Designing a minibinder for a bacterial cyclophilin-like protein

How does a helix grip a surface where tyrosines and leucines lie among charged and polar groups? Rings and hydrocarbon chains can be shielded from water, but each polar group buried with them needs a new partner. That is the problem posed by this site on a bacterial cyclophilin-like domain-containing protein. Every structure and effect on binding described here is a model's presumably reasonable guess, and none has been measured.

Target sequence: MIRWILAALSFMLATGLAACADDTPLPETETPVQPGNEGDNSDEESPMNRNIAIEINGTSFSATLTENEAARVFASMLPLTIQMSELNGNEKYYYLDNDLPTDSYRPGTIQTGDLMLYGSSCVVLFYETFSSGYNYTRLGRIDNPEGLADVVGTGAVTVRFAAQY

Starting binder, 84 residues: QRQRREEIIQQLEQLLQQVRQMLYIMDKNYEEQAEFFEENLEEFPNEEFEEEEEEYLENMSEIIRHLKEMRKIIKKMIKALKSQ

Predicted starting complex, target first:
Amino acid sequence: MIRWILAALSFMLATGLAACADDTPLPETETPVQPGNEGDNSDEESPMNRNIAIEINGTSFSATLTENEAARVFASMLPLTIQMSELNGNEKYYYLDNDLPTDSYRPGTIQTGDLMLYGSSCVVLFYETFSSGYNYTRLGRIDNPEGLADVVGTGAVTVRFAAQY
Amino acid sequence: QRQRREEIIQQLEQLLQQVRQMLYIMDKNYEEQAEFFEENLEEFPNEEFEEEEEEYLENMSEIIRHLKEMRKIIKKMIKALKSQ
Repeated sequence: MIRWILAALSFMLATGLAACADDTPLPETETPVQPGNEGDNSDEESPMNRNIAIEINGTSFSATLTENEAARVFASMLPLTIQMSELNGNEKYYYLDNDLPTDSYRPGTIQTGDLMLYGSSCVVLFYETFSSGYNYTRLGRIDNPEGLADVVGTGAVTVRFAAQY
Repeated sequence: QRQRREEIIQQLEQLLQQVRQMLYIMDKNYEEQAEFFEENLEEFPNEEFEEEEEEYLENMSEIIRHLKEMRKIIKKMIKALKSQ
């Protein structure tokens, strides 16, 4: 049984497309979003500017960064312009050159406008709401993501992240 | 000559995009497979099964490592060609 399953999964890896796994509409139940530690006692550190703009194809979205170490390091990289790749009609992703600190959790449900870190270096902008079994570190979220899916389009897209004043 | 260099850059950028996609999918597949193996060990503890599962995950990790190296090399090639 297990060798049979391994053989099937190896075949799926060879195709490269089958593993875009859990687009199932969500049951939404009791799986709360688990943010990182609140506060982290960073009141002793300089406050970071949590307000950013995410600029895509001439449209600017306001977003709010999470108060965690990953988001603080991400904020220090701004302004950042990257060409994000597409997967599954759900998300755009980009592998940074350097790792960020992580605090991974399983959101259960991804929300449109979520900005996440997958692994230690992959920035992900989600533009659909769906059930997910993967683990992420939260970086932030778009405050009002209305229209985001139309703006990002179906392919690779250039995205600029900048501090908002 | 310039046109040929630009065609090579375009081909490398397409390849880079494919490698990034493969890497993202493989990273997620690794996480799914690791969780699947952990769940099956809880249901059916077996040392032979555990060794086979660890070898499979190690092989996936090696593929991921190679994809990361390919990405690095392709990015360097593109940078070098654009600086000409």

The binder lays its first helix across the target's strands and neighboring loops, with its second helix alongside. Each candidate makes one or more substitutions in the baseline, the best binder so far, and is compared with it.

1. What happens when Gln17Asn shortens an amide side chain on the first helix? Computed binding stays about level. Gln17 hydrogen-bonds to target Ser85, whereas asparagine, one methylene shorter, finds no lasting partner as the binder shifts. That bond appears to contribute little, and the starting design remains the baseline.

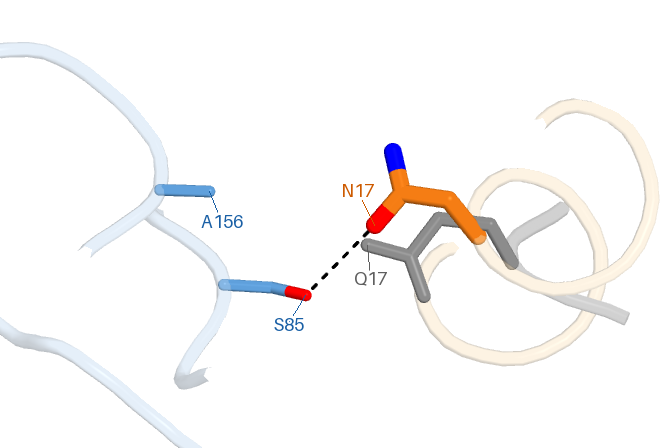
Gln17Asn near target Ser85 and Ala156, with the old side chain in gray, the new in orange and target residues in blue. Each close-up shows one of several predicted models, with close polar atoms joined by dashes; the text goes by what most predictions agree on, which may be fewer bonds.

2. How does Glu31Gln fare, keeping a first-helix side chain's shape while removing its charge? It is computed to be strongly unfavorable. Glu31 lies against target Tyr134 and hydrogen-bonds to Tyr118 and to both the side chain and backbone of Asn135. With glutamine, the binder has no reliable predicted placement. A plausible reason is that this loop needs a carboxylate's hydrogen-bond acceptors, one of which the amide replaces with a donor. Glu31 stays.

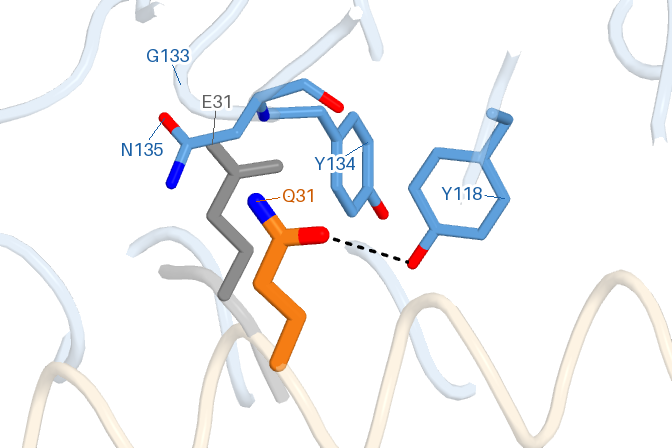
Glu31Gln with target Tyr118, Gly133, Tyr134 and Asn135.

3. What does Glu52Ile do by exchanging an acid for a branched hydrocarbon on the second helix? Computed binding goes down, so the substitution is dropped. Glu52 has no persistent contact with the target, yet the candidate's docking becomes uncertain. The contacts do not explain this result.

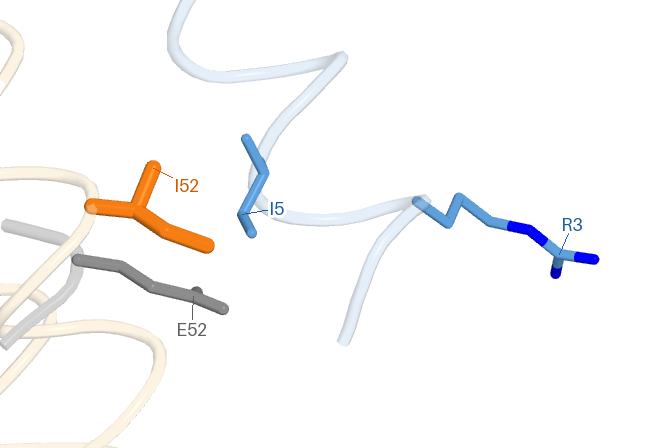
Glu52Ile with target Arg3 and Ile5.

4. Does a smaller polar residue on the first helix, Gln21Ser, make a difference? The computed effect is roughly neutral. Gln21 makes a backbone hydrogen bond with target Tyr93, which serine only grazes once the binder moves. Glutamine seems to offer little that is essential here, and the baseline is unchanged.

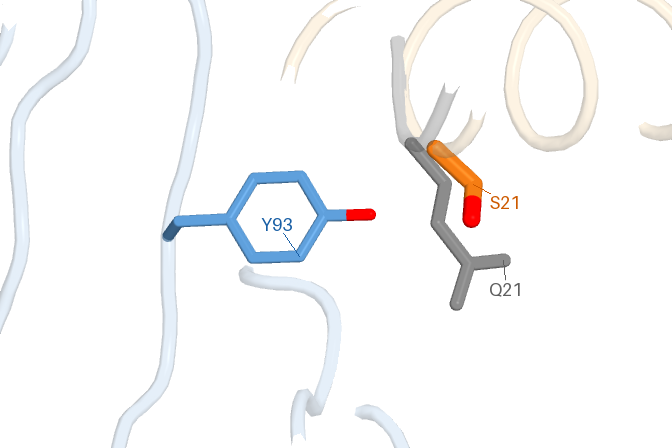
Gln21Ser beside target Tyr93, with the old binder overlaid on the new pose.

5. What follows when Tyr24Val + Tyr56Gln takes an aromatic ring from each helix? Computed binding falls sharply. Tyr24 nestles among target Leu87, Glu91, Tyr93, Tyr95, Tyr118, Cys122 and Val124, and hydrogen-bonds to Glu91. Binder Tyr56 merely brushes target Leu6 and Leu9. The candidate gives no trustworthy complex and is set aside. Emptying the pocket around position 24 is the likelier cause, although this pair cannot separate the two effects.

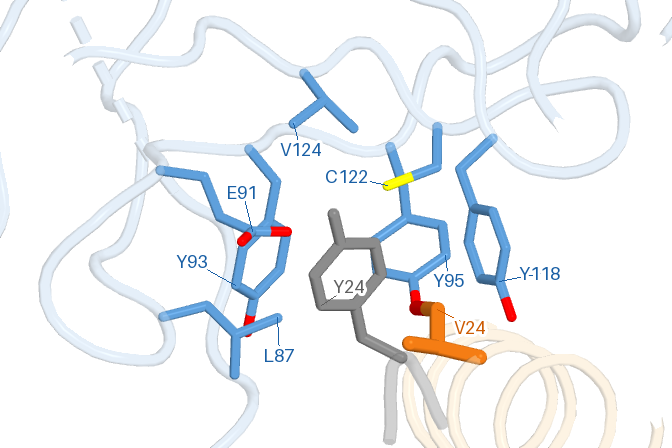
Tyr24Val among target Leu87, Glu91, Tyr93, Tyr95 and Tyr118.

6. And if the same first-helix position takes an acid, through Tyr24Glu alone? This is computed to be highly unfavorable. The ring's packing and its hydrogen bond give way to a complex the model cannot settle on. Glutamate probably fills the largely hydrophobic pocket poorly, and it would bring a negative charge close to target Glu91. Tyr24 is retained.

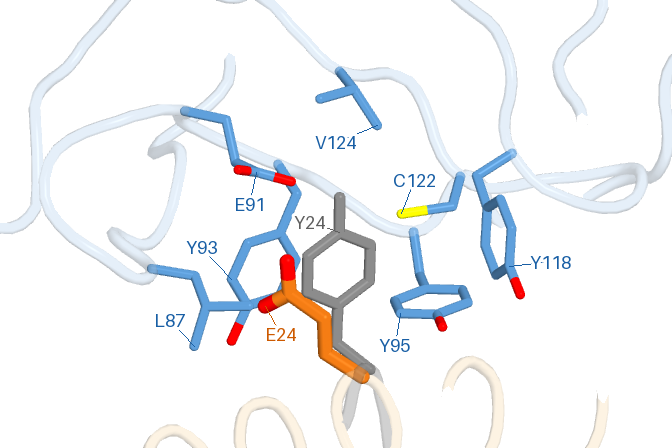
Tyr24Glu overlaid on the earlier pose, among target Leu87, Glu91, Tyr93, Tyr95 and Tyr118.

7. What comes of Arg20Met, which trades a positive charge on the first helix for a flexible nonpolar chain? Computed binding goes up by a large margin. Arginine only skims target Ser85, Tyr93, Tyr94 and Tyr95, while methionine rests against Tyr94. The binder repositions, and its Arg71 gains a salt bridge to target Asp97 and a hydrogen bond to the Leu96 backbone. Methionine likely covers the aromatic surface without the cost of drawing a charge out of water. This candidate becomes the baseline.

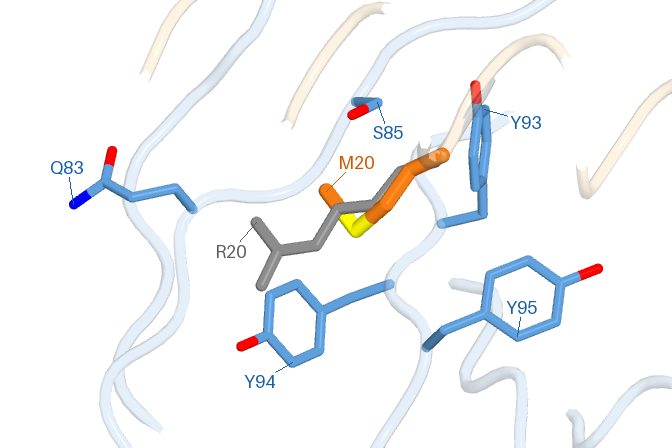
Arg20Met with target Gln83, Ser85, Tyr93, Tyr94 and Tyr95.

8. How does the binder respond to Lys28Tyr + Arg71Ala, removing a positive charge from each helix? The pair is computed to be unfavorable and is not kept. Tyr28 still lies against target Tyr134 and makes a backbone hydrogen bond with Tyr118, but lacks lysine's packing against Tyr118 and its bond to Tyr136. Ala71 gives up arginine's hold on target Tyr95, Leu96 and Asp97. In the shifted complex, binder Tyr24 also loses packing with target Glu91 and Val124. New contacts from binder Met20, Leu23 and Lys72 apparently fail to compensate, and neither substitution can be blamed alone.

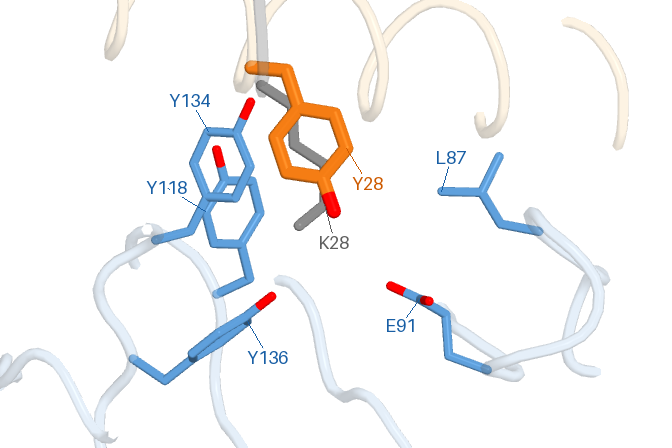
Lys28Tyr with target Leu87, Glu91, Tyr118, Tyr134 and Tyr136.

9. Does Lys76Asn, a short neutral amide in place of a second-helix lysine, alter the prediction? Computed binding hardly moves. The binder shifts, but neither residue engages the target steadily, which fits a position outside the interface. The baseline keeps Lys76.

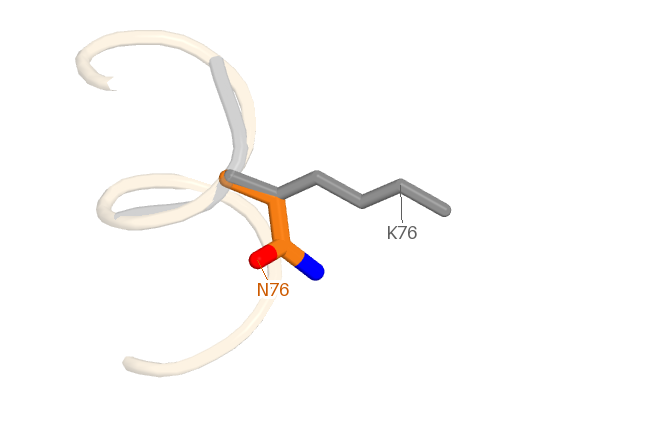
Lys76Asn, with no target residue close enough to draw.

10. What about trimming one carbon from the second helix with Ile63Val? The candidate is computed to be on a par with the baseline. Although the pose changes, neither isoleucine nor valine holds a target contact here, so the missing carbon presumably costs little. Ile63 remains.

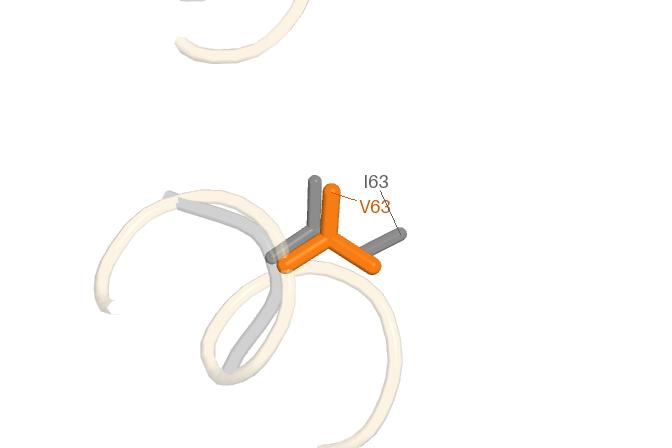
Ile63Val, with no target residue within drawing range.

11. Where does Asp27Tyr + His66Met lead, with a ring added to the first helix and a methionine to the second? Computed binding goes far down. Asp27 hydrogen-bonds to target Tyr95 and meets Tyr118 through packing and a backbone hydrogen bond, while binder His66 has no regular target partner. The candidate cannot be placed with confidence and is discarded. A bulky ring may crowd those target tyrosines, though an effect from position 66 cannot be excluded.

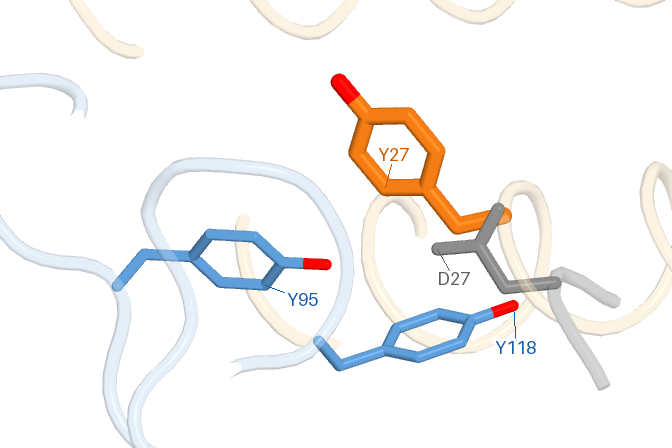
Asp27Tyr beside target Tyr95 and Tyr118.

12. What is the effect of two valines on the first helix, Tyr24Val + Asp27Val? They are computed to be very unfavorable, and the baseline stands. Both original residues engage target Tyr95 and Tyr118, and without them no dependable binding arrangement emerges. Valine has neither tyrosine's reach nor its hydroxyl, and its branching suits helices poorly. Every candidate lacking Tyr24 has fared badly, which implicates that loss and leaves the share of Asp27Val unknown.

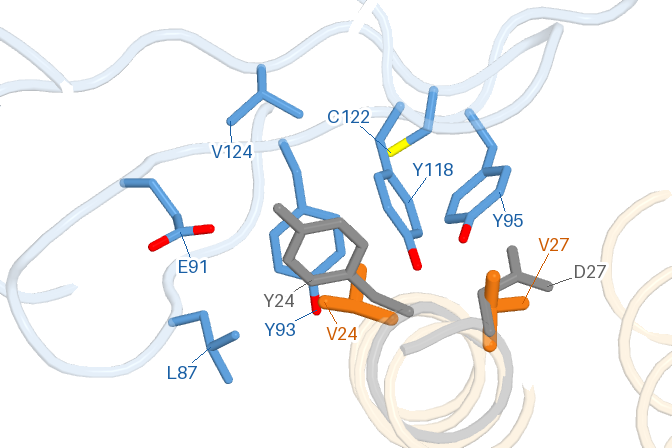
Tyr24Val + Asp27Val overlaid on the earlier pose, with target Leu87, Glu91, Tyr93, Tyr95 and Tyr118.

13. How does an aromatic ring do at first-helix position 21, through Gln21Tyr? The substitution is computed to be favorable. As the binder adjusts, Tyr21 preserves the backbone hydrogen bond with target Tyr93 and adds packing against Leu87. Since serine makes little difference here, the gain plausibly comes from a broad ring covering the leucine. Tyr21 joins Met20 in the baseline.

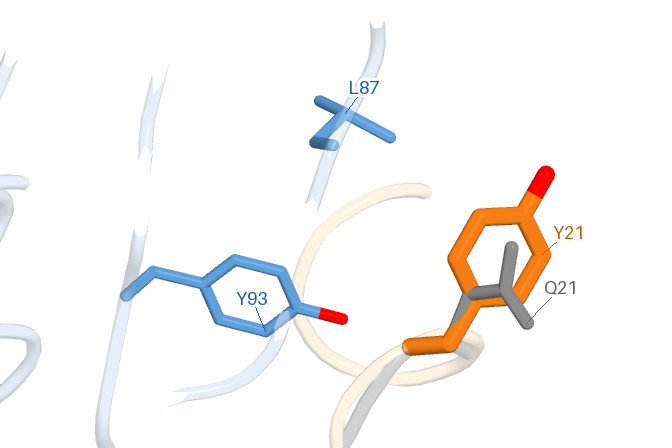
Gln21Tyr with target Leu87 and Tyr93.

14. What if Asp27Ser makes a first-helix acid small and neutral? Computed binding is essentially unchanged. Serine keeps the backbone hydrogen bond with target Tyr118 but loses aspartate's packing there and its bond to Tyr95. Meanwhile the binder shifts, bringing its Met20 against target Tyr95 and its Ile25 against target Leu87, and its Lys28 gains a backbone bond with Tyr118. These changes may cancel out, and the baseline is left as it is.

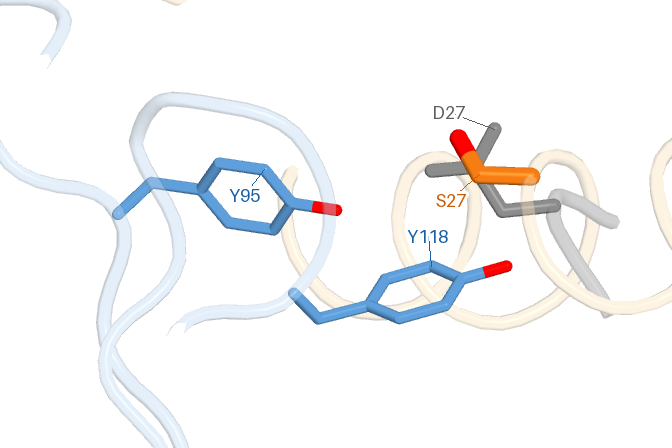
Asp27Ser beside target Tyr95 and Tyr118.

15. Does the form of a second-helix positive charge matter, as in Lys75Arg? The computed outcome is about even. Like lysine, arginine hydrogen-bonds to target Tyr94 and forms a salt bridge with Asp97. It adds packing against Tyr94 and a bond to the Tyr95 backbone, but binder Arg71 loses its own bond to that backbone. This looks like a redistribution of contacts between neighbors, and Lys75 stays.

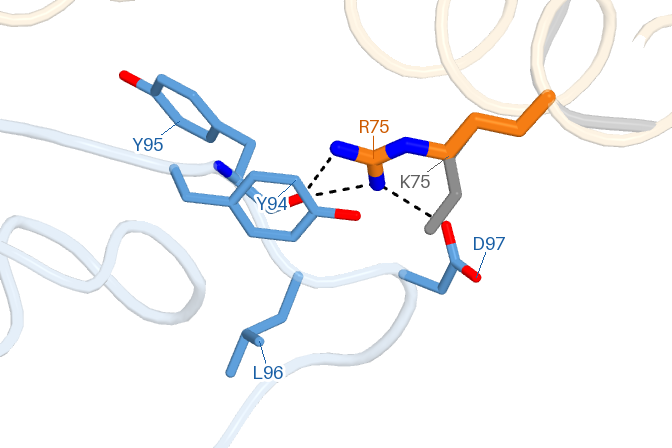
Lys75Arg with target Tyr94, Tyr95, Leu96 and Asp97.

16. What results when Tyr56Thr replaces a second-helix ring with a small alcohol? There is no appreciable change in computed binding, and the baseline holds. Neither residue maintains contact with the target at this stage. That tolerance supports the inference that position 24 accounts for most of the loss in candidate 5.

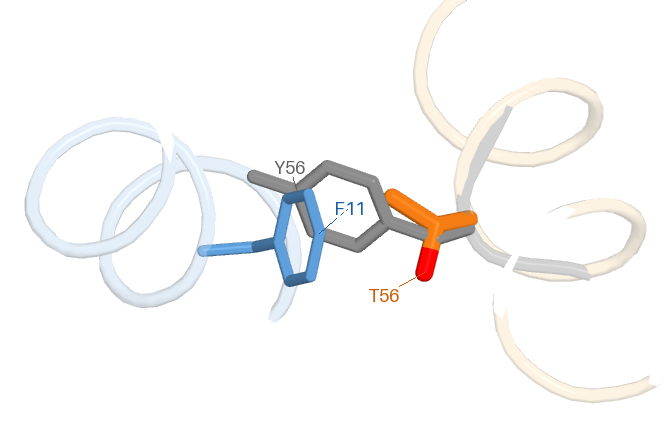
Tyr56Thr with target Phe11.

17. How does Asp27Ser + Arg71Met turn out, removing an acid from the first helix and a base from the second? Computed binding goes up, and both substitutions are kept. Ser27 retains only the backbone bond with target Tyr118. Met71 still lies against target Tyr95 but gives up arginine's bonds to the Tyr95 and Leu96 backbones and its salt bridge with Asp97. After the accompanying shift, binder Met20 and Ile25 gain packing against target Tyr95 and Leu87 respectively, binder Tyr24 adds a backbone bond with Tyr95, and binder Lys75 loses its bond to Tyr94. Less charged surroundings may suit the Tyr95 ring. Because Asp27Ser alone is neutral, the gain points to Arg71Met, either by itself or in cooperation with serine.

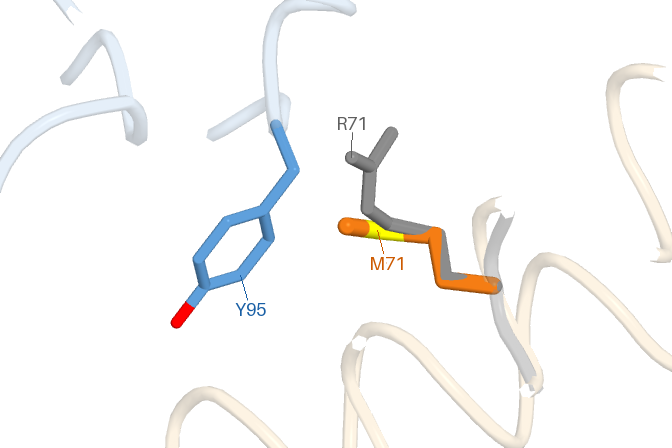
Arg71Met beside target Tyr95.

The best design overall carries Arg20Met + Gln21Tyr + Asp27Ser + Arg71Met. Its computed binding is far above that of the start, and its interface is predicted with confidence.

Final sequence: QRQRREEIIQQLEQLLQQVMYMLYIMSKNYEEQAEFFEENLEEFPNEEFEEEEEEYLENMSEIIRHLKEMMKIIKKMIKALKSQ

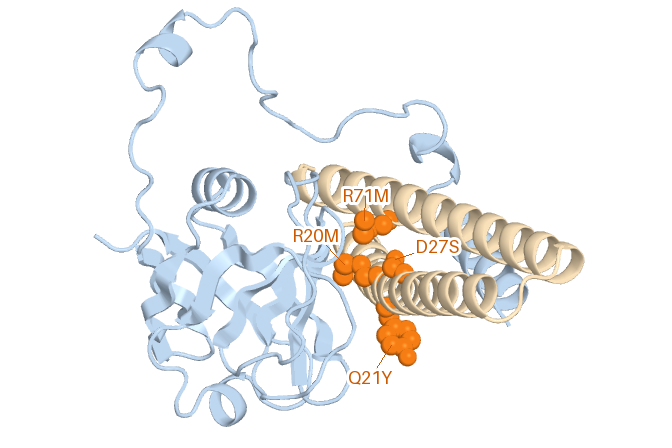
The final complex, with the target in pale blue, the binder in pale orange and side chains that differ from the start as orange spheres.

What, then, does this target want from a binder? The predictions favor two anchors on the first helix. Tyr24 fills the pocket on the target's strands and hydrogen-bonds to Glu91, while Glu31 offers a carboxylate to target Tyr118 and Asn135. Around these they favor nonpolar coverage: Met20 over target Tyr94 and Tyr95, an aromatic residue at 21 over target Leu87, and Met71, tested together with a small Ser27, against target Tyr95.

Charged residues complete the modelled interface, though their individual worth is not isolated. Binder Lys28 pairs with target Glu91, binder Glu32 with Tyr134, binder Glu35 with Arg106, and binder Lys75 and Lys79 with Asp97. Arginine serves about equally well at 75, and binder positions 17, 56, 63 and 76 tolerate the single substitutions tried.

The predictions argue against a small or acidic residue at binder position 24, a neutral amide at 31 and, for unexplained reasons, isoleucine at 52. Tyrosine or valine at 27, tyrosine at 28 and alanine at 71 are also suspect, but only on the evidence of paired substitutions.